# Fitting a nanobody to the surface of HutD

This site on HutD from Phyllobacterium poses a mixed chemical problem. Aromatic and aliphatic side chains lie beside charges of both signs and loops with exposed backbone. A binder must cover the nonpolar surface while giving the polar groups partners to replace the water they lose.

Target sequence: MKILRASDHRRMPWKNGGGVTTEIAVAPPGASVGNFDWRISMATVAADGPFSRFEGIDRTLTVLSGEGLDLTVESETPVRLTPAGKPHPFPGDMAASAKLIAGPVTDFNVMTRRGRWTHSVDNLTIDGTQVLPVVGNVCIIFCRSGQITIDKLSVLYAHDAALIEGSAGAPEIAVSGSGEAIIVHLSQTLSAE

Starting nanobody (VHH): EVQLVESGGGLVQPGGSLTLSCAASGSISSFNYMAWYRQAPGKKRELVAGIGRSGSISYMDSVKGRFTISRDNAKNSVYLQMNSLRAEDTAVYYCAAEPDDDGEMARLYWGQGTLVTVSS

Folding the sequences together gives this model.
Amino acid sequence: MKILRASDHRRMPWKNGGGVTTEIAVAPPGASVGNFDWRISMATVAADGPFSRFEGIDRTLTVLSGEGLDLTVESETPVRLTPAGKPHPFPGDMAASAKLIAGPVTDFNVMTRRGRWTHSVDNLTIDGTQVLPVVGNVCIIFCRSGQITIDKLSVLYAHDAALIEGSAGAPEIAVSGSGEAIIVHLSQTLSAE
Amino acid sequence: EVQLVESGGGLVQPGGSLTLSCAASGSISSFNYMAWYRQAPGKKRELVAGIGRSGSISYMDSVKGRFTISRDNAKNSVYLQMNSLRAEDTAVYYCAAEPDDDGEMARLYWGQGTLVTVSS
């Protein structure tokens, strides 16, 4: 299990000068934005406009804070995304735009290379002790708020994460505390070579 | 910085043709997406045609079959061939370009616009 502290996340200013991405984790380690297999990140949407396109990427966007945004993918009916809502999947290489409801939004992104990796993203409320399955090749537990203790050893605070590999021989993990989390499962489409 | 310069607008009769050109210059030399928008008096700016780096193309319904978008990546230029022009095509046409962005949000740069007038 690897603990990813908020203070250690990689800050990546955008080429266009419009903001900064906070990269929580990426595979392979050190992979570029154009070449990753999967990527976990946060960013702020501070203005209406188009999302960047990521060729061959499946993407799930979760709103962490703010009043929300309306997401339009291609010519489809807009979908309202808010902090109370579910993680929202869409193809990362389709045209997509945001219209802010009221002020800036901070989002959480899970991206996987289509054809090589898949993912699932779920919200989880933690109040007391519960046991979570480790599904797929990689499991990431991201603390949105509060305090979450992993296996009675490590405490996650806001924007900290734990990365658990399925090959580590621990099919389950114990979580405890009082907080809100996002659980990410990453699975390789082909067996590990 | 990016500067987009449109050319090729003017007055044309219905059924006529025009070619719009837009060249990008400045410190950014690579663009993921280039497009033409138009704005008629009293109307909102609307997407006319767009073209991606890999050659993906989209058109608004009313121009399909009449307009052709193309790009020259070496010259950082985008073109709009407009045939069978109609009075409703009268508008200011704007070039737009999206650099190769690595962030959450793309930045769309705009030209100054070129006027196309189709008069009977």
């Amino acid at each position: 299990m690897k603990i990813l502290r908020a203070s250690d996340h990689r800050r990546m200013p955008w080429k266009n000068g419009g903001g900064v991405t906070t990269e929580i984790a990426v595979a392979p380690p050190g992979a570029s934005v154009g070449n990753f297999d999967w990527r976990i990140s946060m960013a702020t949407v501070a203005a209406d406009g188009p999302f960047s396109r990521f060729e061959g990427i499946d993407r799930t966007l979760t709103v962490l804070s703010g009043e929300g945004l309306d997401l339009t993918v291609e010519s489809e009916t807009p979908v309202r995304l808010t902090p109370a809502g579910k993680p929202h999947p869409f193809p990362g290489d389709m045209a997509a735009s945001a219209k802010l409801i009221a002020g800036p939004v901070t989002d959480f992104n899970v991206m996987t290379r289509r054809g090589r990796w898949t993912h699932s993203v779920d919200n989880l409320t933690i109040d007391g002790t519960q046991v979570l399955p480790v599904v797929g090749n990689v499991c990431i537990i991201f603390c949105r708020s509060g305090q979450i203790t992993i296996d009675k050893l490590s405490v996650l605070y806001a924007h900290d994460a734990a990365l658990i590999e399925g090959s580590a021989g621990a099919p389950e993990i114990a979580v405890s505390g009082s907080g809100e989390a996002i659980i990410v499962h990453l699975s390789q489409t082909l067996s590990a070579e | 910085e990016v500067q987009l310069v449109e050319s090729g607008g003017g007055l044309v009769q219905p059924g006529g043709s025009l070619t719009l050109s837009c060249a990008a210059s400045g410190s950014i030399s690579s663009f993921n997406y280039m497009a033409w928008y138009r704005q008629a008096p009293g109307k909102k700016r609307e997407l006319v045609a767009g073209i991606g780096r890999s050659g993906s193309i989209s058109y608004m319904d009313s121009v399909k079959g009449r307009f052709t978008i193309s790009r020259d990546n070496a010259k950082n230029s985008v073109y709009l061939q407009m045939n069978s022009l109609r009075a409703e095509d009268t508008a200011v046409y704007y070039c737009a370009a999206e650099p190769d962005d690595d962030g959450e949000m793309a930045r769309l740069y705009w030209g100054q616009g070129t006027l196309v007038t189709v008069s009977s």

All structures, and every shift in binding described here, come from computation and have not been checked by experiment. Residues are numbered sequentially along each chain, without an antibody numbering scheme.

The starting design, our first running best, engages HutD mainly through its third binding loop, CDR3, from Asp101 to Arg107. In CDR1, Tyr33 rests against target Arg53.

## 1. Glu104Asp

Glu104Asp, in CDR3, is predicted to impair binding. The glutamate lies along target Trp14, Ala43 and Phe51, forms a salt bridge with Arg59 and hydrogen bonds to Asn109. With aspartate, the binder cannot be placed reliably. The charge is preserved but the side chain is one methylene shorter, which suggests that reach matters.

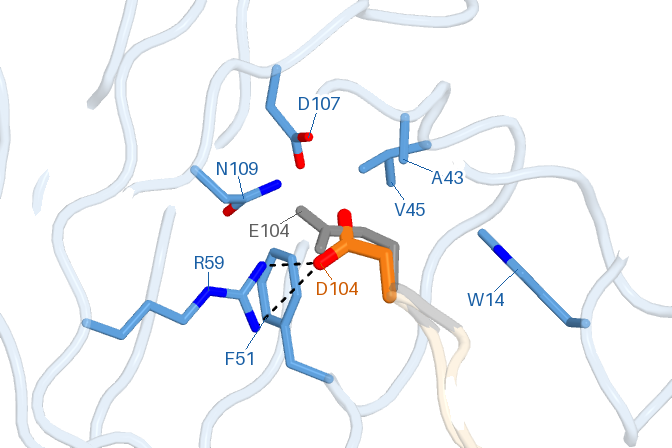
Glu104Asp near target Trp14, Arg59 and Asn109, with the old side chain gray, the new one orange and target residues blue. These views use one predicted model apiece and draw its polar contacts as dashes; the discussion ignores those that don't recur across predictions.

## 2. Gly103Val

Gly103Val underperforms the running best in silico. This CDR3 glycine hydrogen bonds through its backbone to target Ser52, whereas the valine variant has no dependable modelled position. A side chain that branches so near the backbone may crowd the loop.

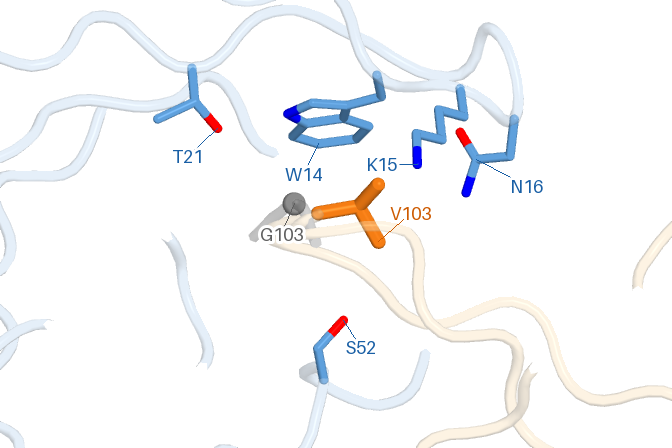
Gly103Val beside target Trp14, Asn16 and Ser52.

## 3. Gly103Leu

Gly103Leu is predicted to bind far worse. Leucine branches one carbon farther out than valine, yet the complex is again too uncertain to show whether the bond to target Ser52 survives. Together, the two changes suggest little room here for nonpolar bulk.

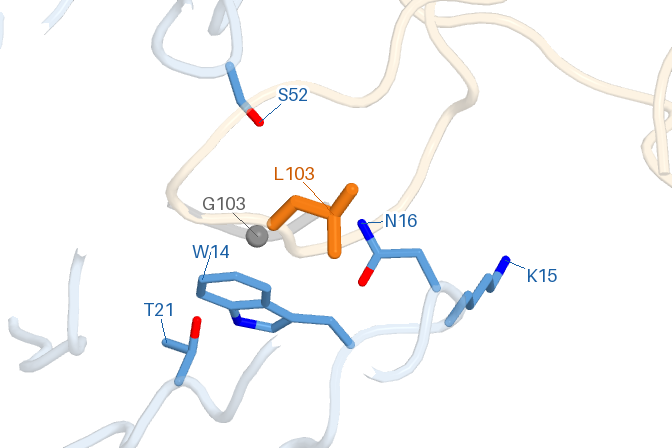
Gly103Leu with target Trp14, Asn16 and Ser52.

## 4. Asp100Ala

Asp100Ala leaves predicted binding about the same, so the starting design stays. Either residue at this CDR3 position only grazes target Lys15, suggesting that the charge contributes little. Elsewhere, binder Ser54 gains a hydrogen bond to target Glu55, while binder Asp102 and Ala106 lose their packing against target Trp14 and Pro50, respectively.

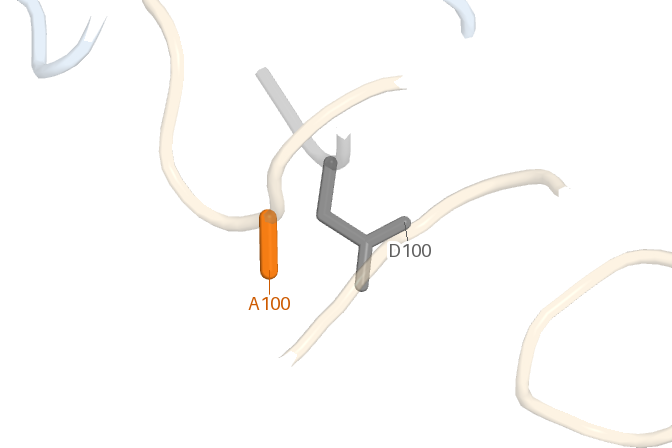
Asp100Ala, with no target residue near enough to draw.

## 5. Met105Thr

The Met105Thr variant is expected to be a weaker binder. The CDR3 methionine nestles among target Trp14, Val45, Gly49, Pro50 and Phe51, and its backbone bonds to Asn16. Threonine yields no trustworthy arrangement. Short, branched and partly polar, it probably cannot fill this hydrophobic patch.

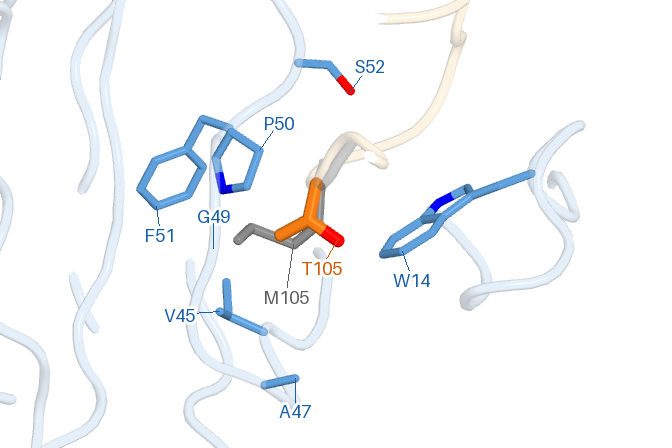
Met105Thr among target Trp14, Val45, Pro50 and Phe51.

## 6. Ser54Met

Ser54Met is predicted to improve binding and becomes the running best. This CDR2 serine has no consistent partner, but methionine lies against target Glu55 and hydrogen bonds to it through the backbone. Binder Ser56 gains a backbone bond to the same glutamate.

The longer side chain may settle CDR2 against the glutamate's methylene groups. That apparently outweighs the lost packing of binder Asp102 and Ala106 with target Trp14 and Pro50.

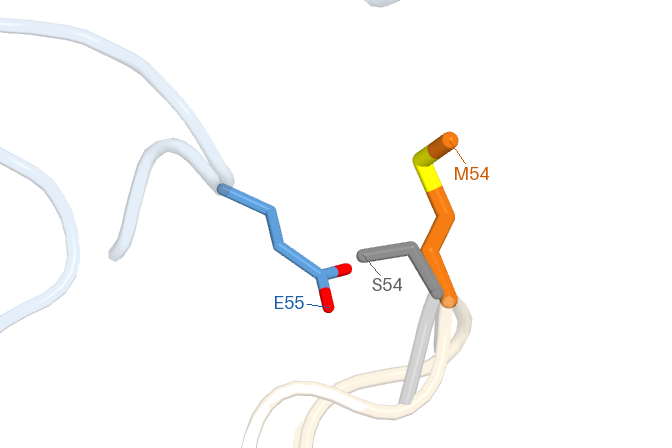
Ser54Met near target Glu55, with the old binder laid onto the new pose.

## 7. Gly103Ser

Gly103Ser outperforms the running best in silico and is carried forward with Met54. Serine keeps the backbone bond to target Ser52, adds a side-chain hydrogen bond to it and touches Trp14. A small polar group seems to suit a space that valine and leucine do not.

Neighbouring contacts shift too. Binder Asp101 takes over packing and backbone bonding at target Lys15 from binder Asp102, and binder Asn32 loses its bond to the backbone of target Arg53.

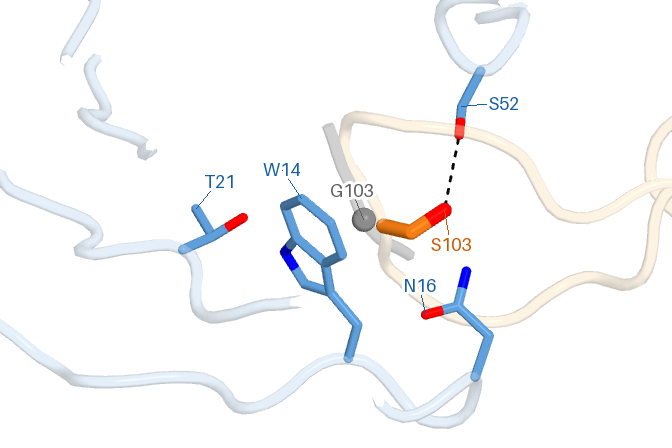
Gly103Ser alongside target Trp14, Asn16 and Ser52.

## 8. Ala106Ile

Ala106Ile is far inferior by the score. The CDR3 alanine sits against target Ser52, and its backbone hydrogen bonds to both Pro50 and Ser52. The isoleucine variant cannot be positioned with confidence. Its branched bulk plausibly prevents the close approach that these bonds need.

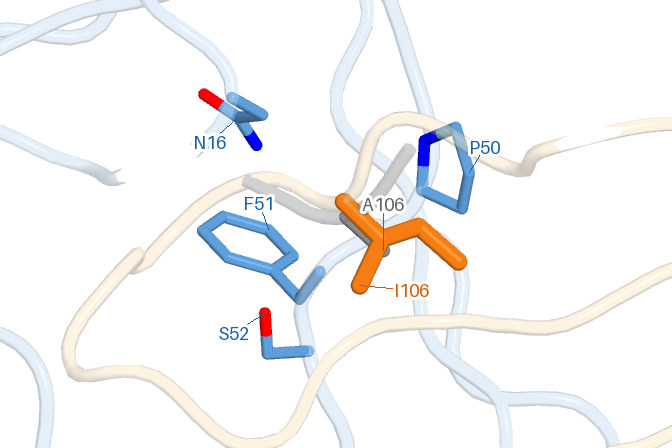
Ala106Ile next to target Pro50, Phe51 and Ser52.

## 9. Met105Tyr

Met105Tyr is predicted to impair binding severely. Methionine's fit among target Trp14, Val45 and Phe51 gives way to an unresolved complex. Aromatic neighbours do not guarantee room for another ring: rigid, hydroxyl-tipped tyrosine probably cannot follow the contour that a flexible chain does.

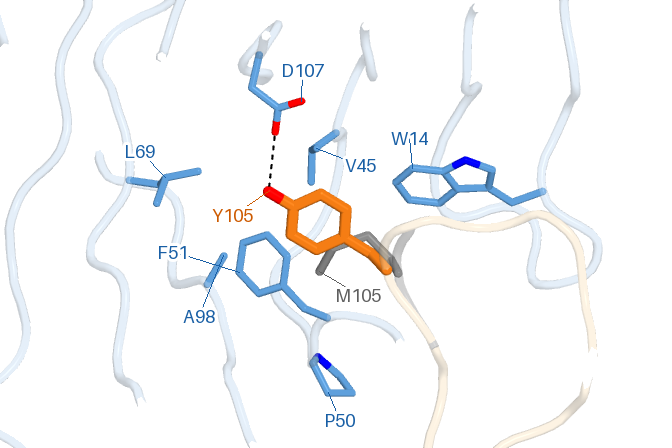
Met105Tyr amid target Trp14, Val45, Phe51 and Asp107.

## 10. Met105Leu

With Met105Leu, the design is predicted to bind worse. Leucine still meets target Val45 and Phe51 and adds Ala47, but gives up Trp14, Gly49, Pro50 and the backbone bond to Asn16. Binder Asp101 also loses its bonds to target Lys15 and Asn16, although its loop neighbours gain contacts. All the replacements tried suggest that methionine's long, unbranched shape matters as well as its hydrophobicity.

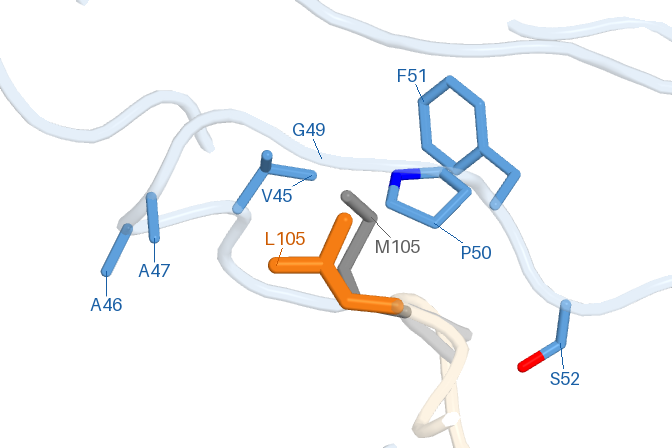
Met105Leu near target Val45, Ala47 and Phe51.

## 11. Gly52Asn

Gly52Asn underperforms by a wide margin in silico. This CDR2 glycine only brushes target Glu55, and the asparagine variant has no reliable placement, so the contacts do not explain the result. The loop may need the space or backbone freedom that glycine allows.

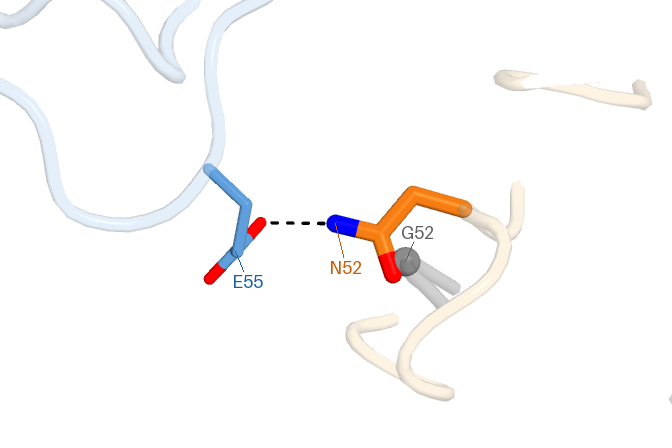
Gly52Asn beside target Glu55.

## 12. Tyr33Leu

Tyr33Leu is expected to give a much weaker binder. In the running best, this CDR1 tyrosine both leans on target Arg53 and hydrogen bonds to it. Leucine leaves the binding geometry uncertain. Having neither a ring nor a hydroxyl, it may be a poor neighbour for the charged guanidinium group.

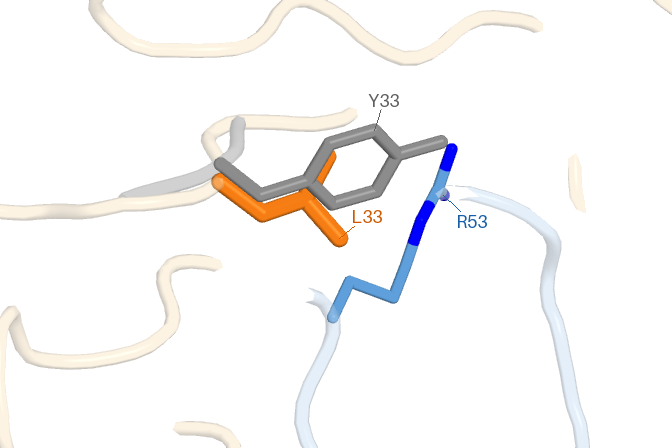
Tyr33Leu next to target Arg53.

## 13. Tyr33Ser

Tyr33Ser is far superior by the score and joins Met54 and Ser103 in the running best. Serine still touches target Arg53, though without tyrosine's hydrogen bond. Binder Asn32 now bonds to that arginine's backbone, and binder Ser56 to its side chain.

A small polar residue may let CDR1 and CDR2 close around the arginine. The predicted gain comes despite some lost contacts with target Glu55 and Ser52, and a like-charge approach of binder Lys44 to target Lys99.

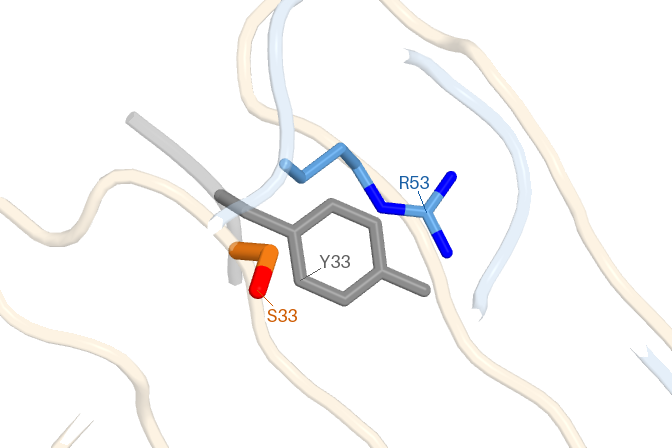
Tyr33Ser with target Arg53.

## 14. Ser56Gly

Ser56Gly is predicted to bind far worse. This CDR2 serine hydrogen bonds to target Arg53, Glu55 and the backbone of Asp93, whereas glycine retains only a backbone bond to Glu55. Binder Ser58 also loses contacts with target Glu74 and Ala95, and binder Asp61 its bond to target Ser75. The hydroxyl appears to organize a wider polar network.

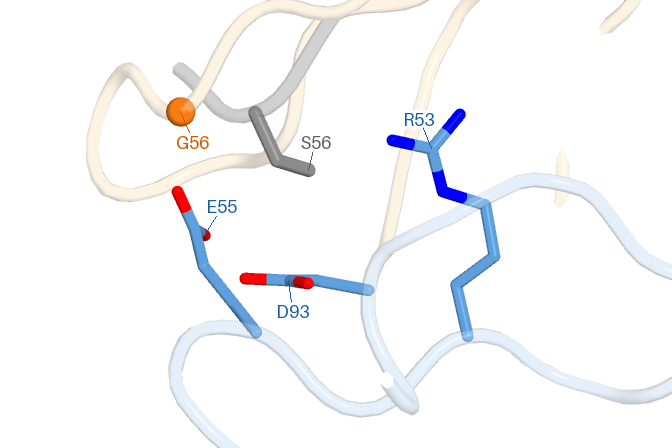
Ser56Gly among target Arg53, Glu55 and Asp93.

## 15. Ser33Ala

Ser33Ala is inferior to the running best by the score. Alanine hardly reaches target Arg53, and binder Asn32 loses its bond to that residue's backbone. Binder Ser56 also gives up bonds to target Glu55 and Asp93. Small size alone seems insufficient, and serine's hydroxyl may help indirectly by positioning its neighbours.

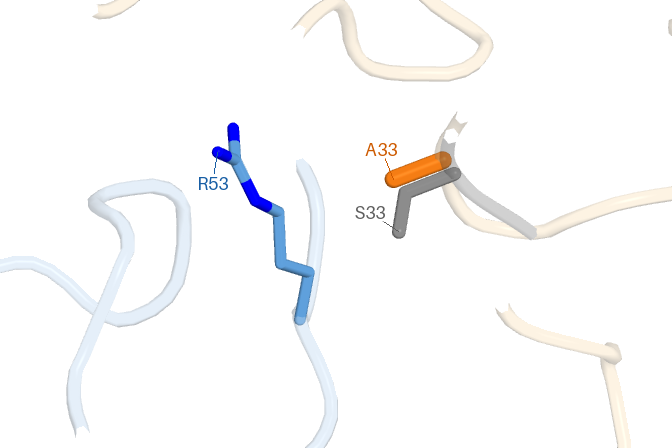
Ser33Ala near target Arg53.

## 16. Glu104Val

Glu104Val is predicted to impair binding greatly. Valine keeps contact with target Trp14 and the backbone pairing with Ser52, but loses the Arg59 salt bridge, the Asn109 hydrogen bond and the packing against Ala43 and Phe51. Removing a like charge near target Asp107 evidently does not compensate. Taken with the aspartate trial, this suggests a need for both length and a carboxylate.

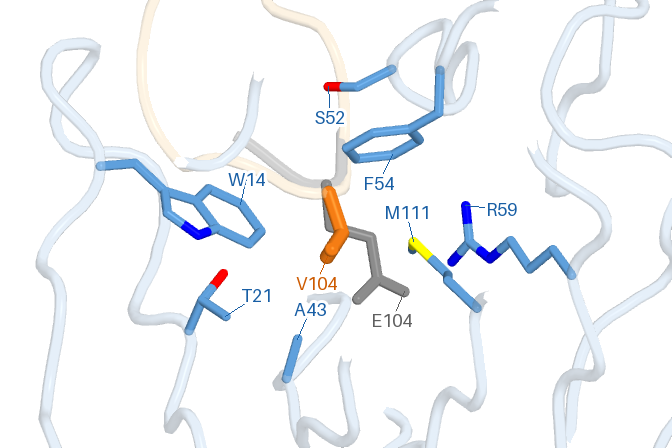
Glu104Val with target Trp14, Ala43, Ser52 and Arg59.

## 17. Arg107Ser

Arg107Ser underperforms in silico. The CDR3 arginine lies against target Asn16 and hydrogen bonds to its backbone. Serine keeps the contact but loses the bond, probably because it is too short to reach the carbonyl.

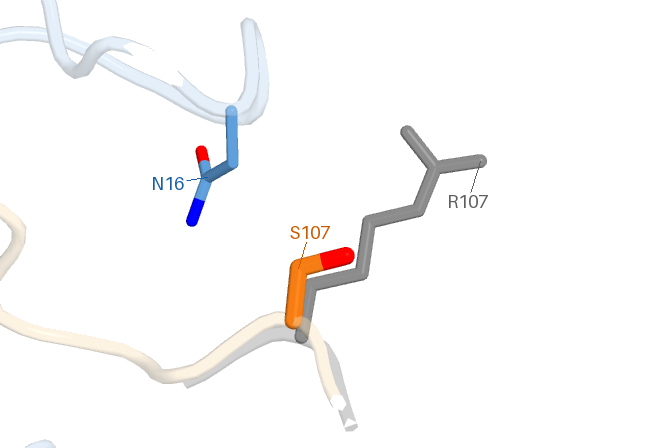
Arg107Ser beside target Asn16.

## What this target wants from a binder

The overall best design is Tyr33Ser/Ser54Met/Gly103Ser. It is predicted to bind far better than the start, and its interface is modelled with confidence.

Final sequence: EVQLVESGGGLVQPGGSLTLSCAASGSISSFNSMAWYRQAPGKKRELVAGIGRMGSISYMDSVKGRFTISRDNAKNSVYLQMNSLRAEDTAVYYCAAEPDDDSEMARLYWGQGTLVTVSS

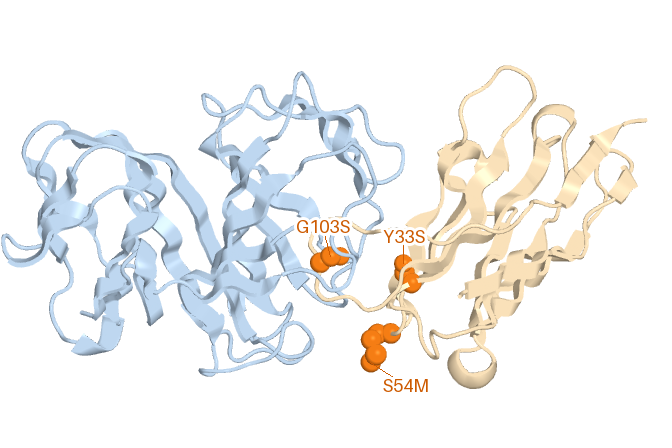
The final complex, with HutD pale blue, the binder pale orange and the side chains that differ from the start as orange spheres.

The predictions favor a CDR3 anchored by two long side chains: Glu104, reaching target Arg59 and Asn109, and Met105, filling the patch around target Trp14, Val45 and Phe51. On either side, small Ser103 and Ala106 let the backbone approach target Ser52 and Pro50. Binder Arg107 supplies a long hydrogen-bond donor for target Asn16.

Around target Arg53 and Glu55, they favor serines at binder positions 33 and 56, methionine at 54 and glycine at 52. The charge at binder position 100 appears dispensable. They argue against nonpolar bulk at 103 or 106, shorter side chains at 104 or 107, branched or aromatic replacements at 105, and removing the hydroxyl at 33 or 56.